# Substitutions in a minibinder against a universal stress protein

The target was the universal stress protein of Tindallia sp. MSAO_Bac2.

Target sequence: MKLLVCVDGSKVTEKVLAKTAELVSGCRIDSITLIHVFDKVTFPVLDDGSVQYNEEILDSYNQMNEELLKERNHILEESAKKLKKTGVEPELLLKEGHPARTIISVAEEGAYDLIIIGSRGVSGLKKSLLGSISNAVIQETNVSVMVVK

Starting binder sequence: SLMREFKEEVKKIFGKSLEDLIFEAIYDYLTEGEFFDEYIYEVEKGDYTLRFLFHRDEDDKLILTITLLKNGEPLWRLNINLNEGKVISLEKIQ

In silico complex, binder last:
């Protein structure tokens, strides 16, 4: 069984990794890939733009992105440490793109048997048992999906 | 323009430009909120709230909805496609 495990560094990620470890102990798992997908965020232009304003904000935004890239790789590395106790060494993938589309593309192109993804709660607006990313993954691929709550 | 009017009102109320407040909200989202399906960042001054809602539309695009409220009632709403950094709409509600 070939697993694609979606991680994001949240408290849900710890539950995802714990469930993954349970599967490894109870099932024959041939490979694990840990994937972290982050969305493209472009600082918005609200009008014609001031050259001075745009330059300072863009520099700060670029510095922020460099720091975040280090944190995203750290999420994958720490997740891998938690799974090394199972005896299965995970492959690590960091991807920039639309989260659901990227997860589906990787799962299908890599011929994965199971996608393991966390459910996200709704903050401040509506109750939801499934986040839009996990719901889109379930709806838009034939690969089996396990949602961890 | 309507955008200029909104930016001037935000600066008058909060003492910071809308662009600076957007940067702060995006920073907070990318460090704390990215893992949530929906995420809210708010700034309050007196009776006013500037609410930054990070969410996804039907096409899985990342949308930032900015609402200026007075005593819980919306006055302005700005929608941004955050993947592309482009304004979708701006409306004055009252």
């Amino acid at each position: 069984m070939k697993l694609l495990v979606c991680v994001d560094g949240s408290k849900v990620t710890e539950k995802v990794l714990a469930k993954t470890a349970e599967l490894v102990s109870g099932c024959r798992i041939d490979s694990i890939t840990l994937i972290h997908v982050f969305d493209k965020v472009t600082f918005p232009v609200l009008d014609d733009g001031s050259v001075q304003y745009n330059e300072e904000i863009l520099d700060s935004y670029n510095q922020m992105n460099e720091e975040l890239l280090k944190e995203r790789n750290h999420i994958l590395e720490e997740s891998a440490k938690k799974l090394k106790k199972t005896g299965v060494e995970p492959e690590l993938l960091l991807k920039e793109g639309h989260p659901a589309r990227t997860i589906i593309s990787v799962a299908e192109e890599g011929a994965y048997d199971l996608i393991i993804i966390g459910s996200r709660g709704v903050s401040g607006l509506k109750k939801s048992l499934l986040g839009s990313i996990s719901n889109a993954v379930i709806q838009e691929t034939n690969v089996s999906v396990m949602v961890v709550k | 323009s309507l955008m200029r009017e909104f930016k001037e009102e935000v600066k008058k109320i909060f003492g910071k430009s809308l662009e600076d407040l957007i940067f702060e909200a995006i920073y907070d989202y990318l460090t704390e909120g990215e893992f949530f399906d929906e995420y809210i960042y708010e700034v309050e001054k007196g009776d006013y709230t500037l609410r930054f809602l990070f969410h996804r539309d039907e096409d899985d695009k990342l949308i930032l909805t900015i609402t200026l409220l007075k005593n819980g009632e919306p006055l302005w709403r700005l929608n941004i496609n955050l993947n592309e950094g482009k304004v979708i709409s701006l409306e004055k509600i009252q």

All structures and binding effects described here were computed and would need to be confirmed by experiment.

## Round 1

With methionine in place of Leu30 and alanine in place of Leu82, the binder's predicted affinity was higher, and this design became the incumbent. In helix 2, Met30 kept the contact with target Leu68 and also reached target Val41, plausibly through its longer, flexible side chain. Loop residue 82 gave up Val41 but retained its backbone hydrogen bond to target Thr42. Neither substitution was tested alone.

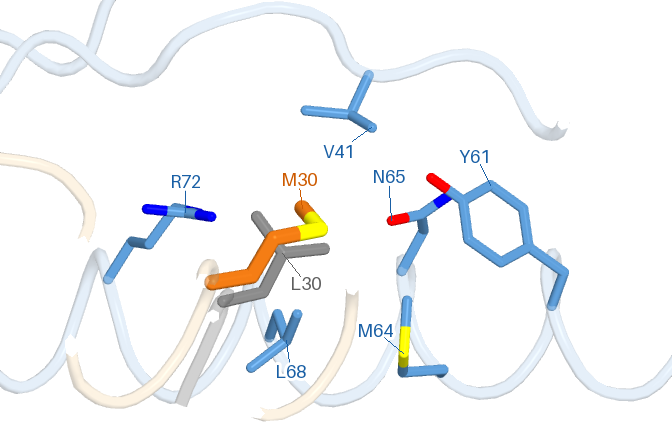
Methionine (orange) in place of Leu30 (gray), with target residues including Val41, Leu68 and Arg72 (blue). In every panel, a dashed line is a polar contact in that particular model; only those that persist from model to model count as bonds in the text.

## Round 2

Glycine in place of Asp60 and methionine in place of Ile80 left predicted binding essentially unchanged, so the incumbent stayed. In strand 3, Asp60 had only grazed target His98 and Arg101, whereas Gly60 formed a backbone hydrogen bond to His98. In strand 4, Met80 lay against target Pro44 as isoleucine had, suggesting that either hydrophobic side chain could serve.

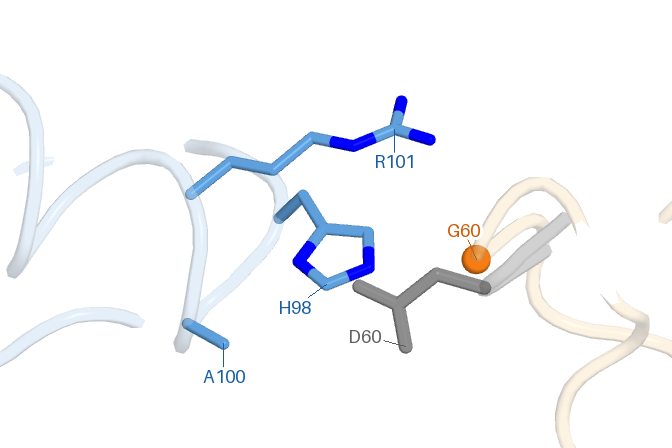
Glycine in place of Asp60, near target His98, Ala100 and Arg101.

## Round 3

Leucine in place of Phe23, leucine in place of Ile26 and methionine in place of Glu34, all in helix 2, were together predicted to be advantageous and were carried forward. Leu23 kept target Phe43, Ile57, Tyr61 and Met64 while releasing Ser60. Leu26 added target Phe43 to its contacts with Val41 and Tyr61. Position 34 exchanged a salt bridge to target Arg72 for contact with Phe38. A better hydrophobic fit may have outweighed the lost charge pair.

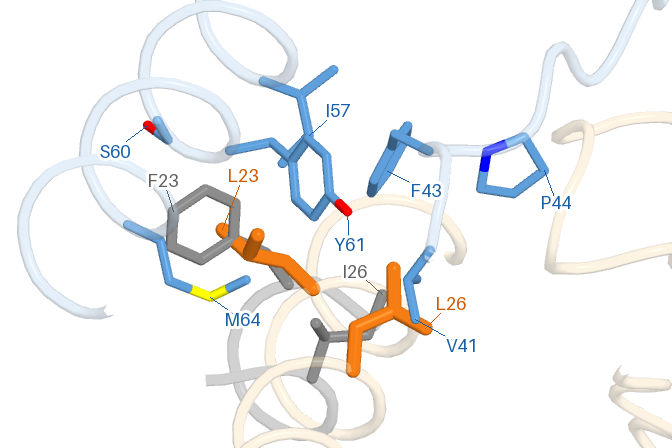
Leucines in place of Phe23 and Ile26, among target Val41, Phe43, Ile57, Tyr61 and Met64.

## Round 4

Histidine in place of Ser1 and isoleucine in place of Leu26 were predicted to be tolerated, without displacing the incumbent. The binder's first residue lost its hydrogen bond to the backbone of target Asp48. Ile26 lost target Tyr61 but kept Val41 and Phe43, so neither missing contact appeared essential.

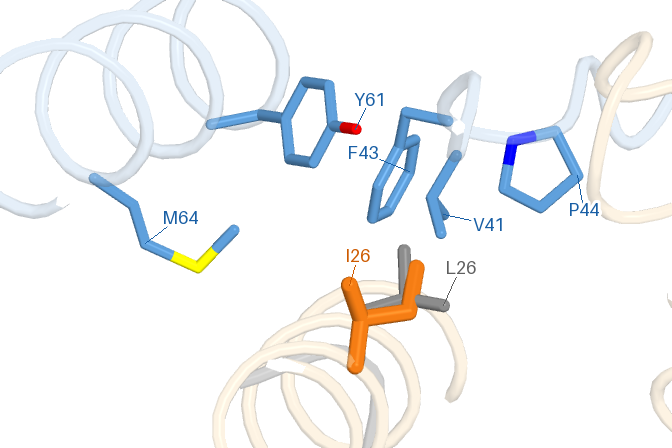
Isoleucine in place of Leu26, beside target Val41, Phe43 and Tyr61.

## Round 5

With tryptophan in place of Tyr29 and methionine in place of Phe36, predicted binding was weaker, and the incumbent stayed. In helix 2, Tyr29 had hydrogen-bonded to target Asp39 and rested against Val41. Tryptophan, which lacks the hydroxyl, kept only Val41. Loop residue 36 lost its backbone hydrogen bond to target Ser132 and merely brushed Arg120. Either missing polar interaction could have contributed.

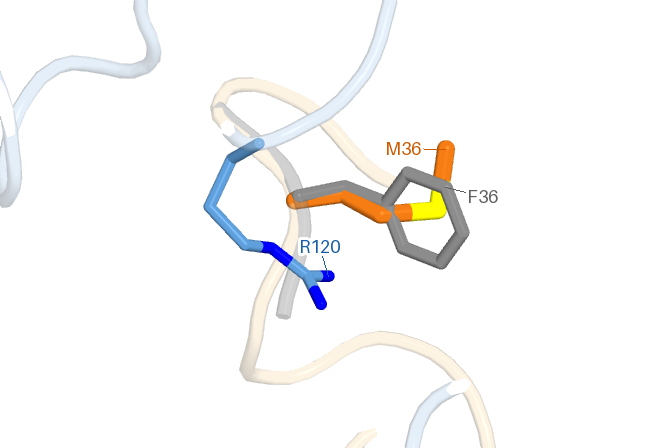
Methionine in place of Phe36 near target Arg120, with the old binder overlaid on the new pose.

## Round 6

Asparagine in place of Arg4 and tyrosine in place of Leu62 were predicted to be severely damaging and were discarded. In strand 3, Tyr62 pressed against target Asp39 and Val41, which leucine had only skimmed. Position 4, in helix 1, made little contact in either form, but nearby binder residues Ser1 and Met3 lost their hold on the target's Asp47–Asp48 segment. Crowding by tyrosine or a shift of helix 1 was possible, though the contacts did not clearly explain so large a decline.

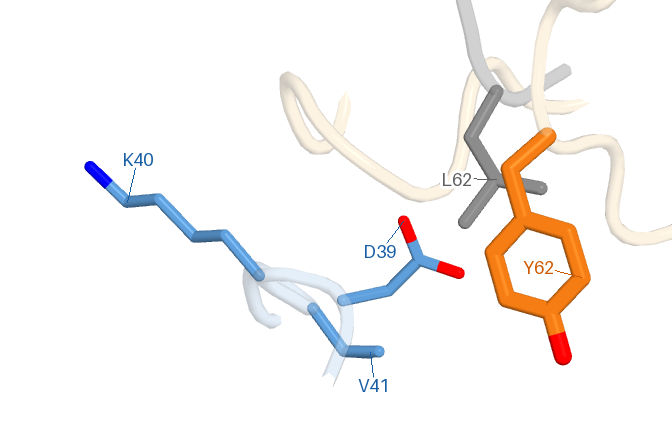
Tyrosine in place of Leu62, beside target Asp39, Lys40 and Val41.

## Round 7

Phenylalanine in place of Asp20 and serine in place of Glu84 were expected to hurt binding and were not kept. In helix 2, Phe20 settled against target Ile57, but binder Leu23 lost that same contact, so the ring may have added little overall. Loop residue 84 gave up its salt bridge to target Lys40, which a short, neutral serine could not replace.

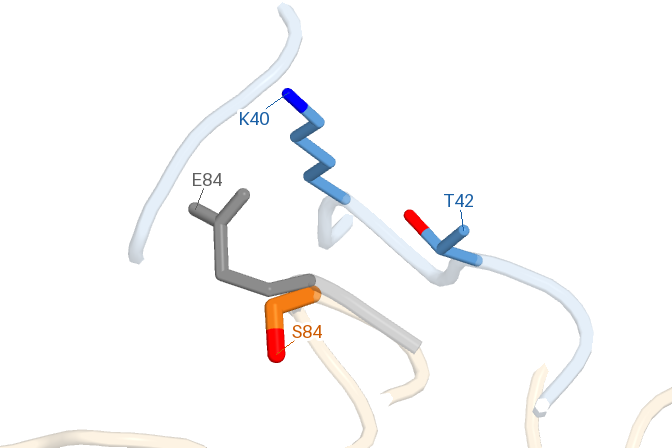
Serine in place of Glu84, near target Lys40 and Thr42.

## Round 8

With threonine in place of Asp37 and glutamine in place of Glu38, predicted binding was stronger, giving a new incumbent. Loop residue 37 moved from target Ser132 to hydrogen bonding with the backbone of Gly131. Gln38 lay against target Leu130, whereas glutamate had found no stable partner. Neutral polar side chains may have suited this uncharged stretch better than carboxylates, which are costly to remove from water.

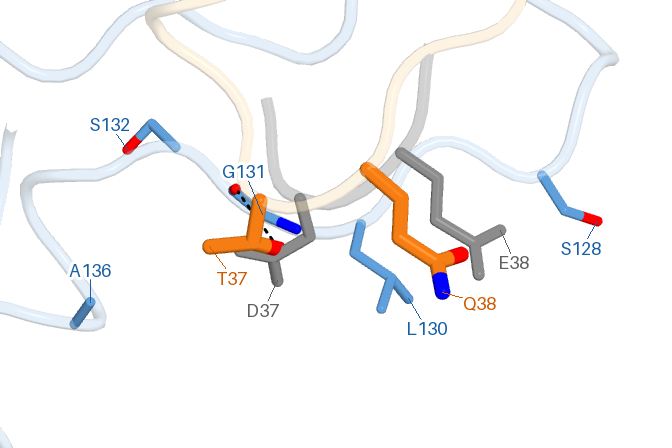
Threonine in place of Asp37 and glutamine in place of Glu38, along target Leu130, Gly131 and Ser132.

## Round 9

Phenylalanine in place of Leu23 and serine in place of Gln38 left predicted affinity about level, and the incumbent remained. Phe23 covered the same hydrophobic patch as leucine and added target Ser60. The shorter Ser38 scarcely reached target Leu130, but binder Thr37 took up that contact, perhaps compensating.

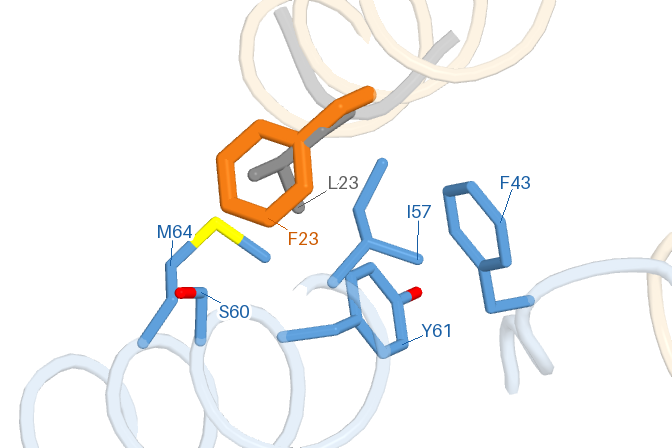
Phenylalanine in place of Leu23, among target Phe43, Ile57, Ser60, Tyr61 and Met64.

## Round 10

Glutamate in place of Leu18, histidine in place of Tyr27 and glycine in place of Phe35, all in helix 2, were predicted to be tolerated but were not adopted. Glu18 still touched target Leu46, and His27 still touched target Met64. Gly35 lost the ring's contacts with target Asp8, His36 and Arg120 while keeping the backbone hydrogen bond to Ile133. The ring therefore seemed dispensable, although a new hydrogen bond from binder Glu19 to target Asn54 may have offset its loss.

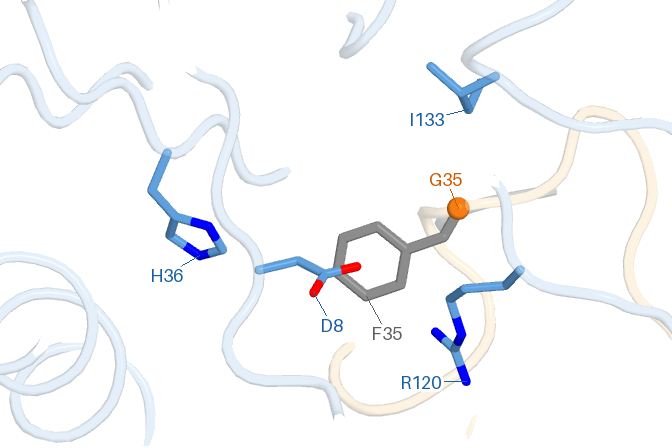
Glycine in place of Phe35, near target Asp8, His36, Arg120 and Ile133.

## Round 11

With histidine in place of Phe35 and asparagine in place of Gly85, predicted affinity was lower, so the incumbent stayed. His35 lost only target His36. In strand 5, Gly85 had made a backbone-to-backbone hydrogen bond with target Val45. Asn85 instead reached Val45 through its side chain, touched Pro44 and bonded to Thr42. Because removing the ring at position 35 had been tolerated, the disturbed backbone pairing at position 85 was the likelier cause.

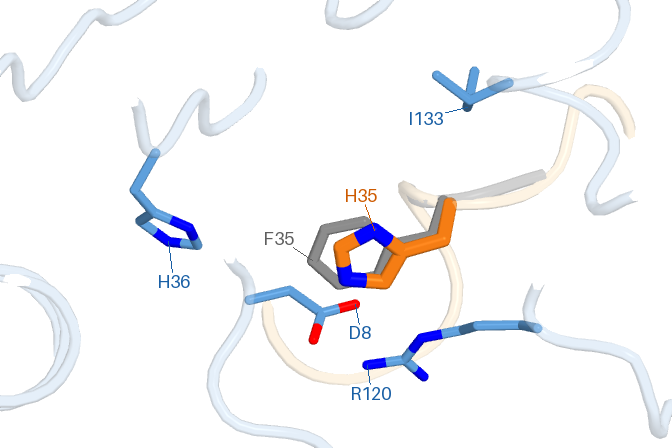
Histidine in place of Phe35, near target Asp8, His36, Arg120 and Ile133.

## Round 12

Phenylalanine in place of Thr37 and tryptophan in place of Ile80 were predicted to be damaging and were dropped. Phe37 gained target Leu130 and kept the backbone pairing with Gly131, but lost the hydrogen bond made by the threonine hydroxyl. Trp80 still met target Pro44, with no new partner for its larger ring. The missing hydroxyl or the added bulk may have been responsible.

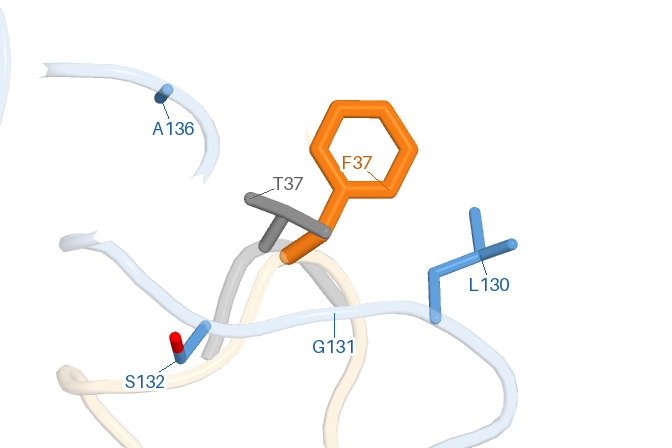
Phenylalanine in place of Thr37, beside target Leu130, Gly131, Ser132 and Ala136.

## Round 13

With tryptophan in place of Met30 and valine in place of Gly85, predicted binding was far weaker, and the design was discarded. The complex could not be modelled reliably, so no new contacts could be assigned. Tryptophan may have been too large for the space by target Val41 and Leu68, and branched valine may have obstructed the backbone pairing with target Val45.

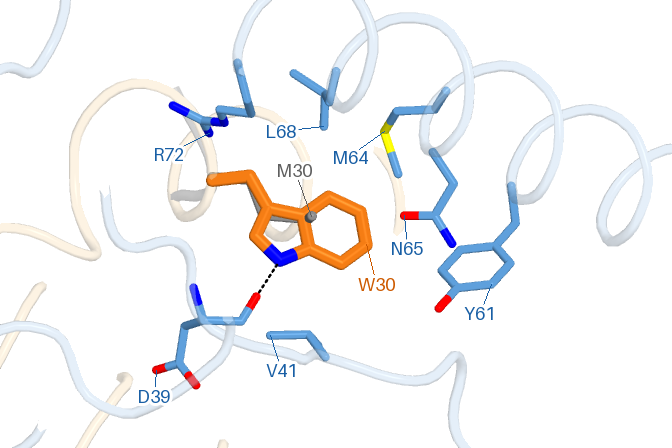
Tryptophan in place of Met30, with target Val41, Tyr61, Met64, Leu68 and Arg72.

## Round 14

Leucine in place of both Tyr29 and Met30 gave a much lower predicted affinity, leaving the incumbent unchanged. Leu29 made no lasting target contact, forfeiting Val41 and the hydrogen bond to Asp39. Leu30 kept target Leu68 but lost Val41 and the backbone hydrogen bond to Arg72. Binder Glu32 also lost its salt bridge to target Arg120. The result was consistent with rounds 1 and 5, suggesting that engagement of target Asp39 and Val41 from this helical turn mattered.

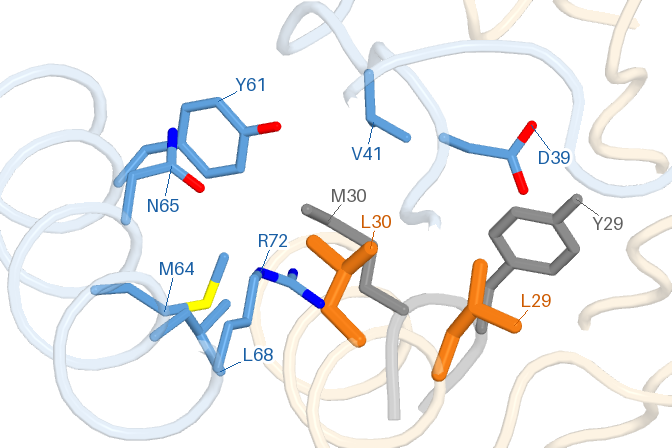
Leucines in place of Tyr29 and Met30, near target Asp39, Val41, Leu68 and Arg72.

## Round 15

Leucine in place of both Glu32 and Met34 was expected to hurt binding, and neither substitution was kept. In helix 2, uncharged Leu32 could not maintain the salt bridge to target Arg120. Leu34 retained target Phe38 and added Val37, making the lost charge pair the more plausible cause. However, binder Tyr29 also lost target Val41, and binder Thr37 lost its backbone pairing with target Gly131.

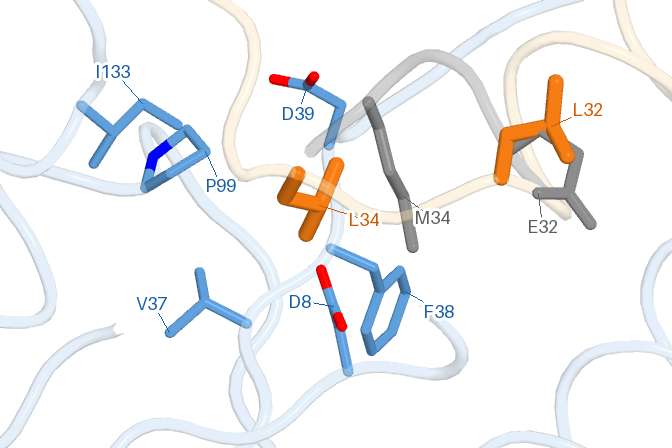
Leucines in place of Glu32 and Met34, with target Val37, Phe38 and Pro99 and the old binder overlaid on the new pose.

## Final design and target preferences

The best design was the incumbent from round 8, which carried Leu23, Leu26, Met30, Met34, Thr37, Gln38 and Ala82. Its predicted binding was far stronger than that of the starting design, and its interface was modelled with confidence.

Final binder sequence: SLMREFKEEVKKIFGKSLEDLILEALYDYMTEGMFFTQYIYEVEKGDYTLRFLFHRDEDDKLILTITLLKNGEPLWRLNINANEGKVISLEKIQ

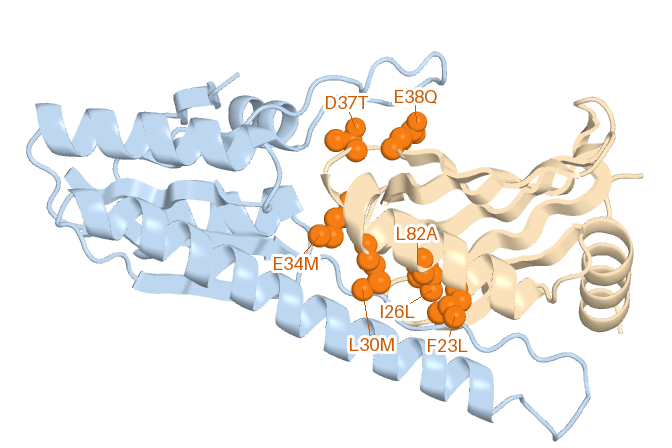
The final complex, with the target pale blue, the binder pale orange and side chains that differ from the start as orange spheres.

The predictions favored a hydrophobic face on binder helix 2, although substitutions always came in groups and individual preferences remain inferences. Leucine or phenylalanine at position 23 and leucine or isoleucine at 26 covered the patch around target Phe43 and Tyr61. Flexible methionine at 30 spanned target Val41 and Leu68, and methionine at 34 met target Phe38.

Around that face, the predictions favored specific polar partners: tyrosine at 29 for target Asp39, glutamate at 32 for target Arg120 and glutamate at 84 for target Lys40. Neutral polar residues at 37 and 38 suited the target's Leu130–Gly131 loop, while glycine at 85 preserved backbone pairing with target Val45. Binder positions 18, 27, 35 and 60 appeared more permissive. The predictions argued against removing those polar partners, placing leucine or tryptophan at 30, adding a side chain at 85, or introducing large aromatic residues at 37, 62 or 80.